# Tuning a minibinder against a DUF4296 protein

The starting design is a 69-residue minibinder that lays helices 1 and 3 against a DUF4296 domain-containing protein from Cytophagales.

Target sequence: MVEVLIEVHVLEAKVKKLYLSRDSSKVVYNHYEKMLFDDLGISQEQYTESLAFYVDQIDQMQGIYDQVVDSLLDRQKSGNVNSGNIN

Starting design: SREERLRILIAILESVADDLDDPDSPLAREARAAAAYLKRKGGSSRERKETLKLIVKLLVPRSKDNMAQ

In silico complex, binder last:
């Protein structure tokens, strides 16, 4: 679950950097989300069921998102440095 | 580093709320209000827990909408 959420939110951030319209962003996100789930070996149904389970599991979700946010922060710092150097 | 983590959490909340097909849904309005509050006030541990609850509640309908595509 942690790895899936890390990659999902990384994808969201990548799509936001494209500065597309809302509709275009959805199309791009959905395309790459399918590839992401295929690479991770899960279905979108399995992902949705896991999310629905964790809605009521706040303590577990807090632990999961602590790890997710830590990983995203590490990636953001690396990505921000690289972006600044290119420009 | 707690401010950086909060900023990531707010960005997630806003991104998930923006992707909903119904921007007038109670969850979408609550999520945007929570994001605005956290930007202005910062986040206590309790407020971050409430934000996680909202993110998860938003992710379910977003994933269902994506399957319909």

On binder helix 1, Ile8 meets target Val69, Leu72 and Leu73. On helix 3, Val56, Leu59 and Val60 cover a hydrophobic patch around target Leu51, while Arg62 pairs with target Glu12. Every structure and binding outcome here is computed rather than measured.

## Variant 1

Q: What is the expected binding outcome of D18F + L59F?

A: Probably greatly diminished binding. Originally, binder Asp18 makes a backbone hydrogen bond with target Arg22, and Leu59 rests on target Leu51. The rings may be too bulky, but the variant cannot be placed reliably enough to tell.

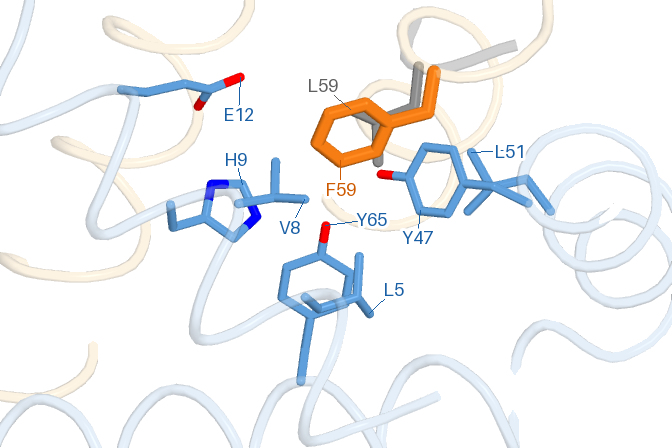
L59F, with the old side chain gray, the new one orange, and target residues including His9 and Leu51 blue. Throughout, dashed lines are the polar contacts of just the one model drawn; the text goes by what most predictions agree on, which may be fewer bonds.

## Variant 2

Q: What does R5K + V16A + S63A do to predicted binding?

A: It leaves binding about unchanged and is not kept. Binder Lys5 retains the salt bridge to target Asp70 but not Asp66. Ala63 still packs against target Tyr47 and Thr48 without serine's hydrogen bond, and binder Val16 had little contact to lose.

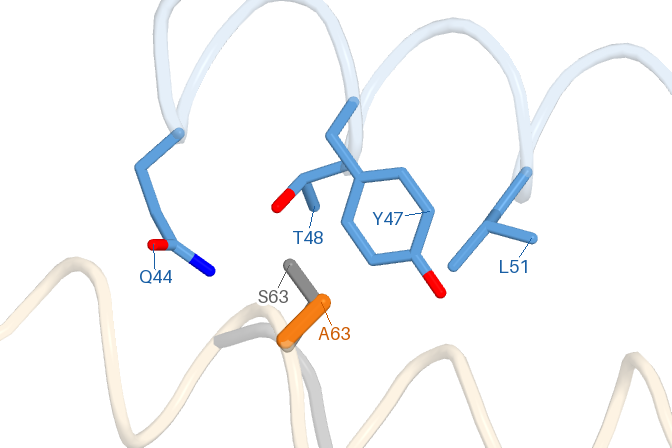
S63A beside target Tyr47 and Thr48.

## Variant 3

Q: Suppose R5P + D19S were present. Would the design be a poorer predicted binder?

A: No, a better one, and it becomes the working design. Binder Pro5 stays on target Val69 but gives up arginine's salt bridges. Ser19 removes a negative charge near target Glu12, which may relieve repulsion, though neither mutation is tested alone.

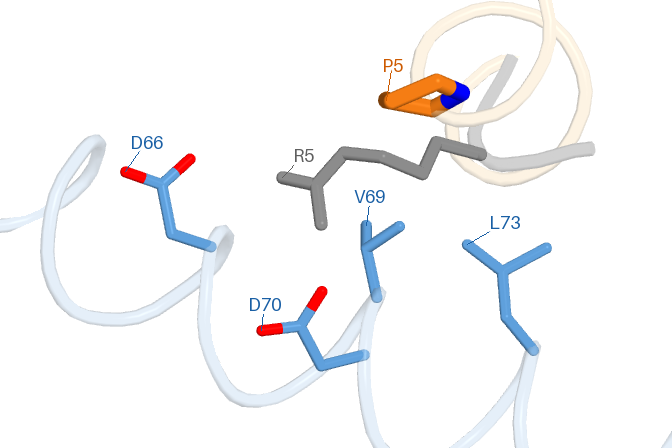
R5P beside target Asp66, Val69 and Asp70.

## Variant 4

Q: Is V56E + L59A + S63A predicted to be affinity-enhancing, affinity-reducing or neutral?

A: Strongly affinity-reducing, with no dependable model of the complex. Binder Val56 had covered target Val55 and Met61, Leu59 had met His9 and Leu51, and Ser63 had hydrogen-bonded to Gln44 and Thr48. Adding charge to a hydrophobic patch while trimming its packing is a plausible cause.

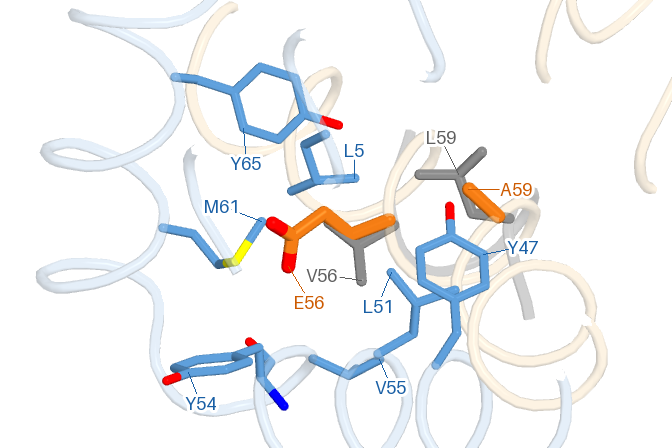
V56E and L59A, laid onto the earlier design's pose, near target Leu51, Val55 and Met61.

## Variant 5

Q: Is V60I + D65E predicted to strengthen or weaken binding?

A: To strengthen it, and both mutations are kept. Binder Val60 touched only target Leu51, whereas the larger isoleucine also reaches Ala52 and Val55. Binder Lys53 gains a salt bridge to target Asp56. Position 65 makes no lasting contact either way, so fuller packing at 60 is the likelier explanation.

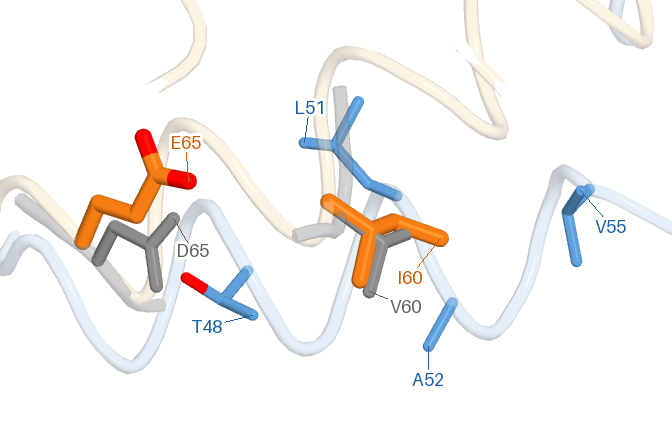
V60I and D65E, with target Leu51, Ala52 and Val55.

## Variant 6

Q: What binding outcome is expected from R7A + S15T + P61V?

A: Probably improved binding, and all three join the working design. Binder Thr15 packs against target Glu12, which serine only grazed, although Ile60 loses target Val55. Binder positions 7 and 61 hold no steady contact, but replacing proline may stabilize helix 3. The contributions cannot be separated.

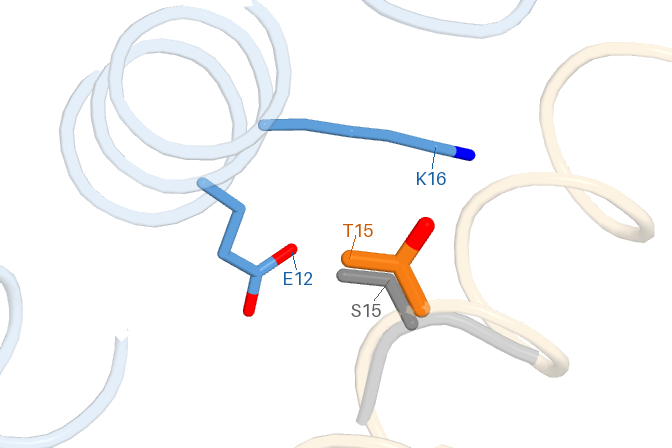
S15T beside target Glu12 and Lys16.

## Variant 7

Q: How does I12Y + S63N affect predicted binding?

A: It impairs it severely. Binder Tyr12 keeps target His9 and adds Glu12, while Asn63 hydrogen-bonds to target Thr48 but no longer Gln44. Binder Lys49 also loses its packing, suggesting that the larger residues shift the fit.

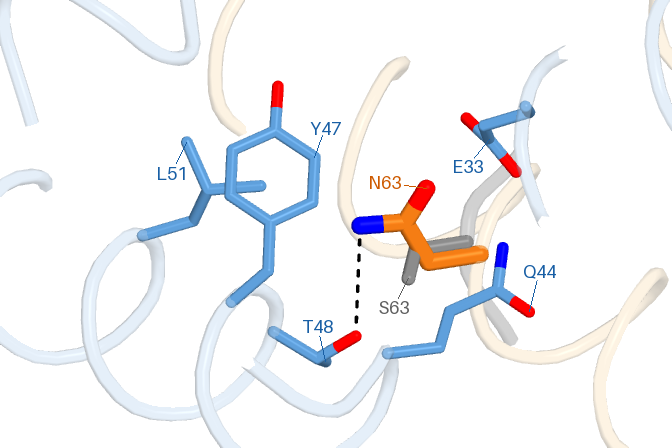
S63N beside target Gln44, Tyr47 and Thr48.

## Variant 8

Q: With L20Y + R62F + N66H, would predicted binding be poorer?

A: Yes, far poorer, and no convincing bound arrangement emerges. Phenylalanine cannot replace binder Arg62's salt bridge to target Glu12 or its hydrogen bond to Tyr29. That may be the main cost, but Leu20 and Asn66 also made hydrogen bonds, to target Arg22 and Glu33 respectively.

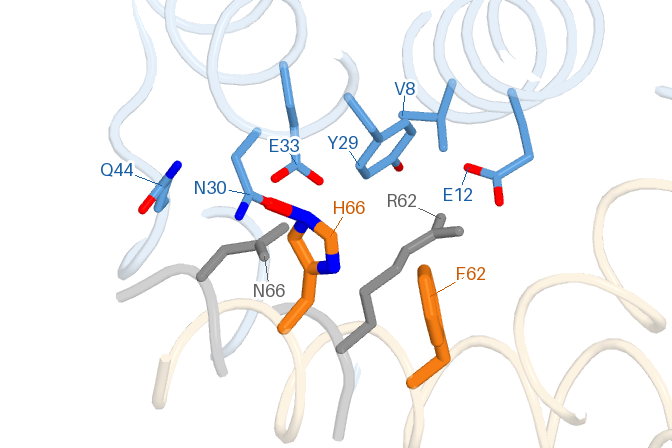
R62F and N66H near target Glu12, Tyr29 and Glu33.

## Variant 9

Q: How would you classify the predicted affinity effect of E4K + K57L + N66Q?

A: Neutral, so the working design stands. Binder Lys4 still touches target Leu73, Leu57 settles onto Val55, and Gln66 hydrogen-bonds to Asn30 instead of Glu33. Losing binder Lys53's salt bridge may offset the added packing.

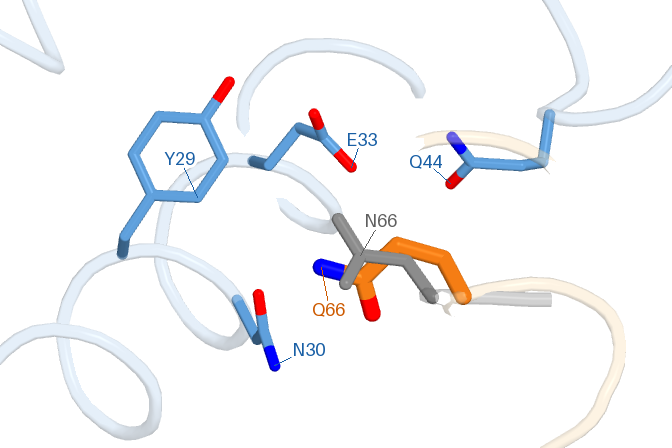
N66Q among target Asn30, Glu33 and Gln44.

## Variant 10

Q: Is E4M + N66S expected to strengthen or weaken binding?

A: To weaken it. Binder position 4 moves from target Leu73 to Tyr65, Asp66 and Val69, while binder Ile8 and Leu9 lose some packing. Ser66 seems too short to keep the hydrogen bond to target Glu33. Either mutation could be responsible.

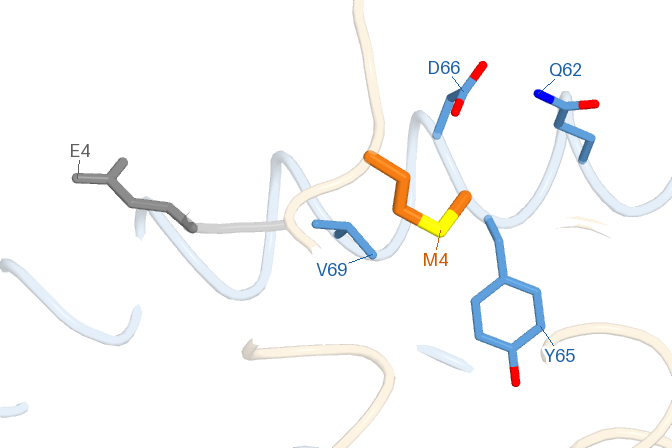
E4M, with the old binder laid onto the new pose, near target Tyr65, Asp66 and Val69.

## Variant 11

Q: What is the expected binding outcome of D18V + L59M?

A: Probably unchanged binding, and neither is kept. Binder Val18 preserves the hydrogen bond to target Arg22, as suits a backbone contact. Met59 loses target His9 but remains a hydrophobic partner for Leu51.

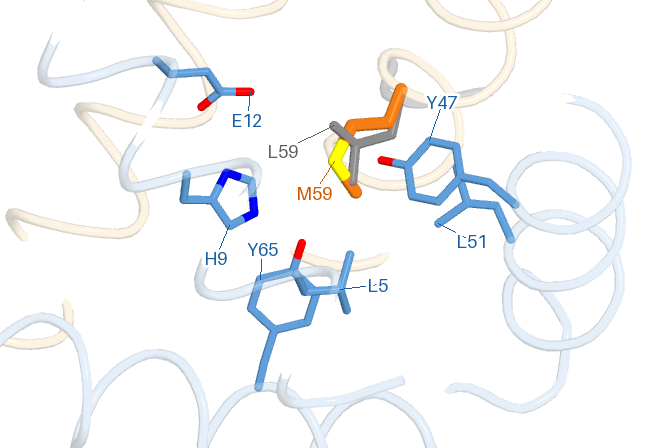
L59M near target His9 and Leu51.

## Variant 12

Q: What does L52F + I55W do to modelled binding?

A: It impairs it greatly. Binder Phe52 keeps target Met61 and Tyr65 but loses Gln62, and position 55 goes from brushing Tyr65 to pressing on Leu5. Binder Leu9, Leu59 and Arg62 all lose packing, so the rings may wedge the surfaces apart.

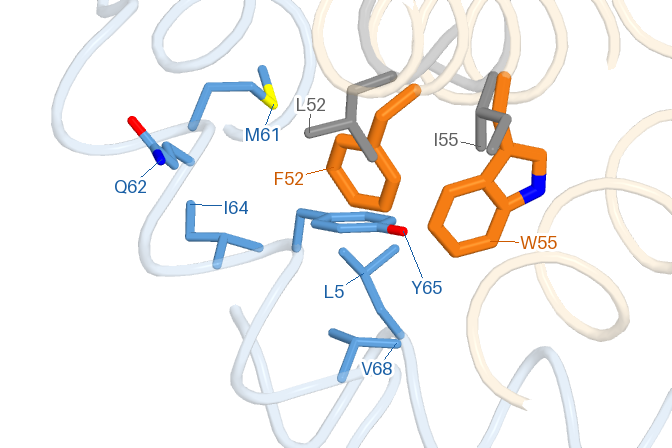
L52F and I55W near target Leu5, Met61 and Tyr65.

## Variant 13

Q: Suppose V16Y + S19Y + L59S were present. Would predicted binding suffer?

A: Yes, badly. Where the old residues hardly touched, binder Tyr16 engages target His9 and Glu12, and Tyr19 engages Arg22 and Ser25. However, Ser59 loses target His9, Thr15 loses Glu12, and Lys53 loses Asp56. The new contacts apparently cannot repay the disruption.

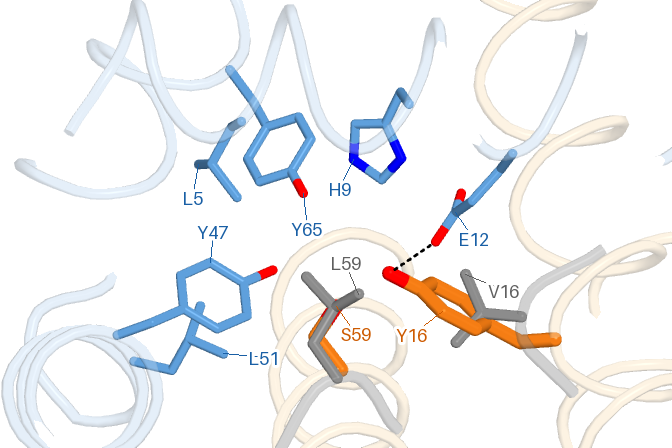
V16Y and L59S near target His9, Glu12 and Leu51.

## Variant 14

Q: Is I8Y + R62N computed to be affinity-enhancing, affinity-reducing or neutral?

A: Sharply affinity-reducing. Binder Tyr8 loses target Val69, while Asn62 forfeits the salt bridge to target Glu12 and scarcely reaches Tyr29. As in variant 8, arginine's length and charge appear valuable, though its replacement is not isolated.

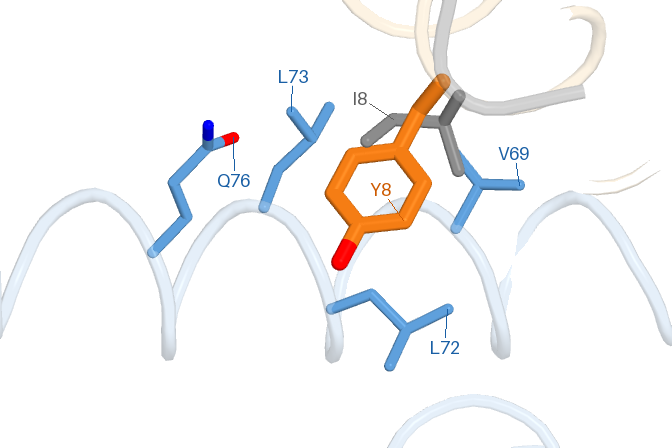
I8Y beside target Val69, Leu72 and Leu73.

## Variant 15

Q: Is R2K + A11R predicted to strengthen or weaken binding?

A: Neither, and the working design stays. Both binder positions lacked steady contacts, and Arg11 now only skims target Gln76 and Ile86. Binder Glu4 slips off target Leu73 at no evident cost.

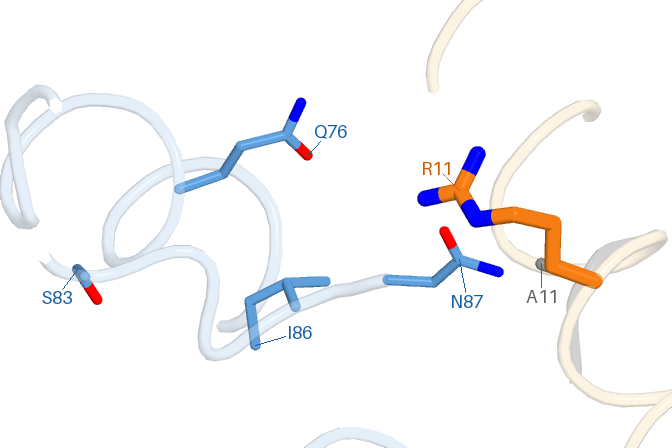
A11R near target Gln76 and Ile86.

## Variant 16

Q: What binding outcome is expected from P5R + L59M?

A: Probably diminished binding. Binder Arg5 regains salt bridges to target Asp66 and Asp70 but lacks proline's contact with Leu73. Met59 keeps leucine's partners and was tolerated in variant 11, so suspicion falls on position 5.

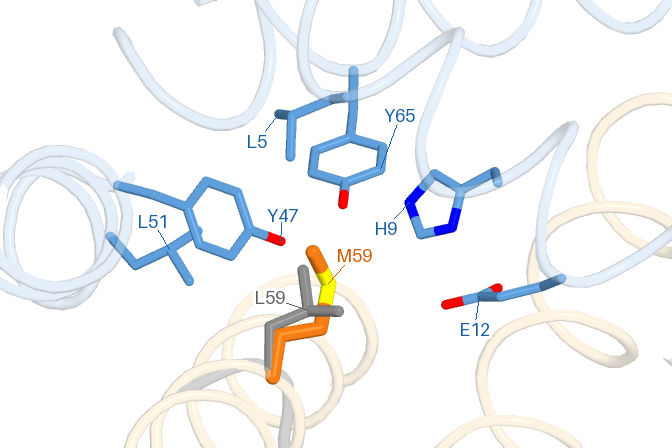
L59M among target His9, Tyr47 and Leu51.

## Variant 17

Q: How does P5V + I8L + Q69K affect predicted binding?

A: It impairs it. Binder Val5 loses target Leu73, while Leu8 keeps isoleucine's partners. Binder position 69, formerly just grazing target Asn30, now puts a positive charge near target Lys26. Lost packing and repulsion may both contribute.

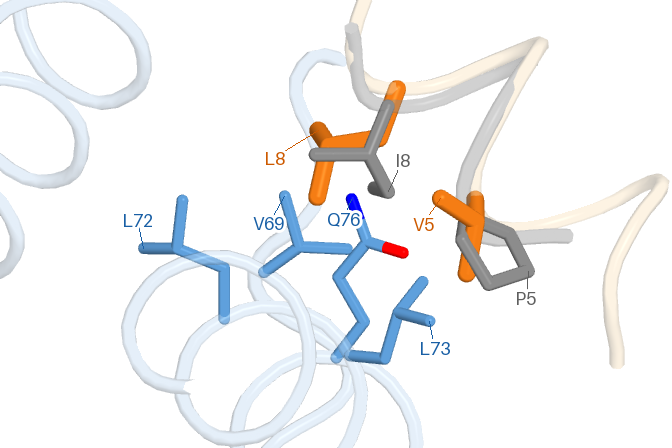
P5V and I8L beside target Val69, Leu72 and Leu73.

## Variant 18

Q: With K49R + L59K, would the design be a poorer predicted binder?

A: Yes, a much poorer one. Binder Lys59 gains a salt bridge to target Glu12 but leaves Leu51. Arg49 loses lysine's salt bridge to target Asp59 and its close fit against Ile58 and Gln62. The new charge pair seems insufficient compensation.

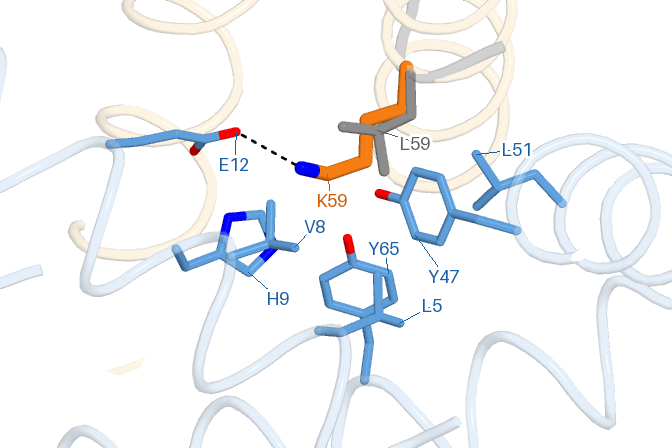
L59K near target His9, Glu12 and Leu51.

## What the target wants

The best design is variant 6, which carries R5P + R7A + S15T + D19S + V60I + P61V + D65E and is predicted to bind far better than the start.

Final design: SREEPLAILIAILETVADSLDDPDSPLAREARAAAAYLKRKGGSSRERKETLKLIVKLLIVRSKENMAQ

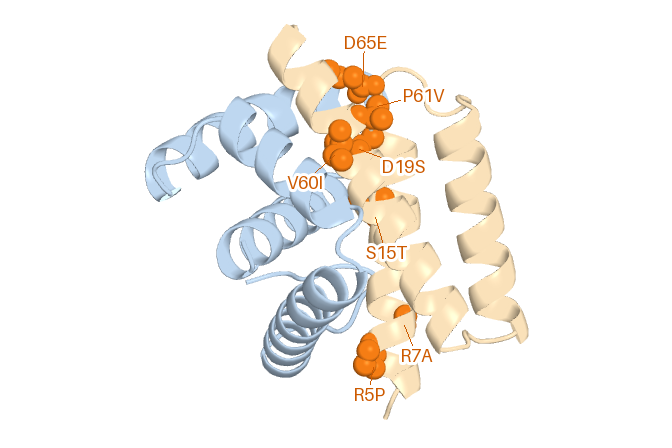
The final complex, with the target pale blue, the binder pale orange, and side chains that differ from the start as orange spheres.

The predictions favor moderately sized aliphatic side chains on the hydrophobic surfaces. Binder Pro5 and Ile8 cover target Val69 and Leu73, Leu52 and Val56 meet target Met61, and Leu59 and Ile60 share target Leu51. Methionine appears tolerable at binder position 59.

Around this core they favor matched polar partners: long, positive Arg62 for target Glu12 and Tyr29, small Ser63 for target Gln44 and Thr48, Asn66 for target Glu33, and Lys49 and Lys53 for target Asp59 and Asp56. Uncharged binder residues at 15 and 19 seem to suit the area around target Glu12.

Because mutations came in groups, these preferences are inferences. The predictions disfavor aromatic rings at binder positions 8, 12, 52, 55 and 59, charge at 56, small or charged residues at 59, replacement of Arg62, and like charges facing each other. They favor preserving a snug hydrophobic fit over adding salt bridges at its expense.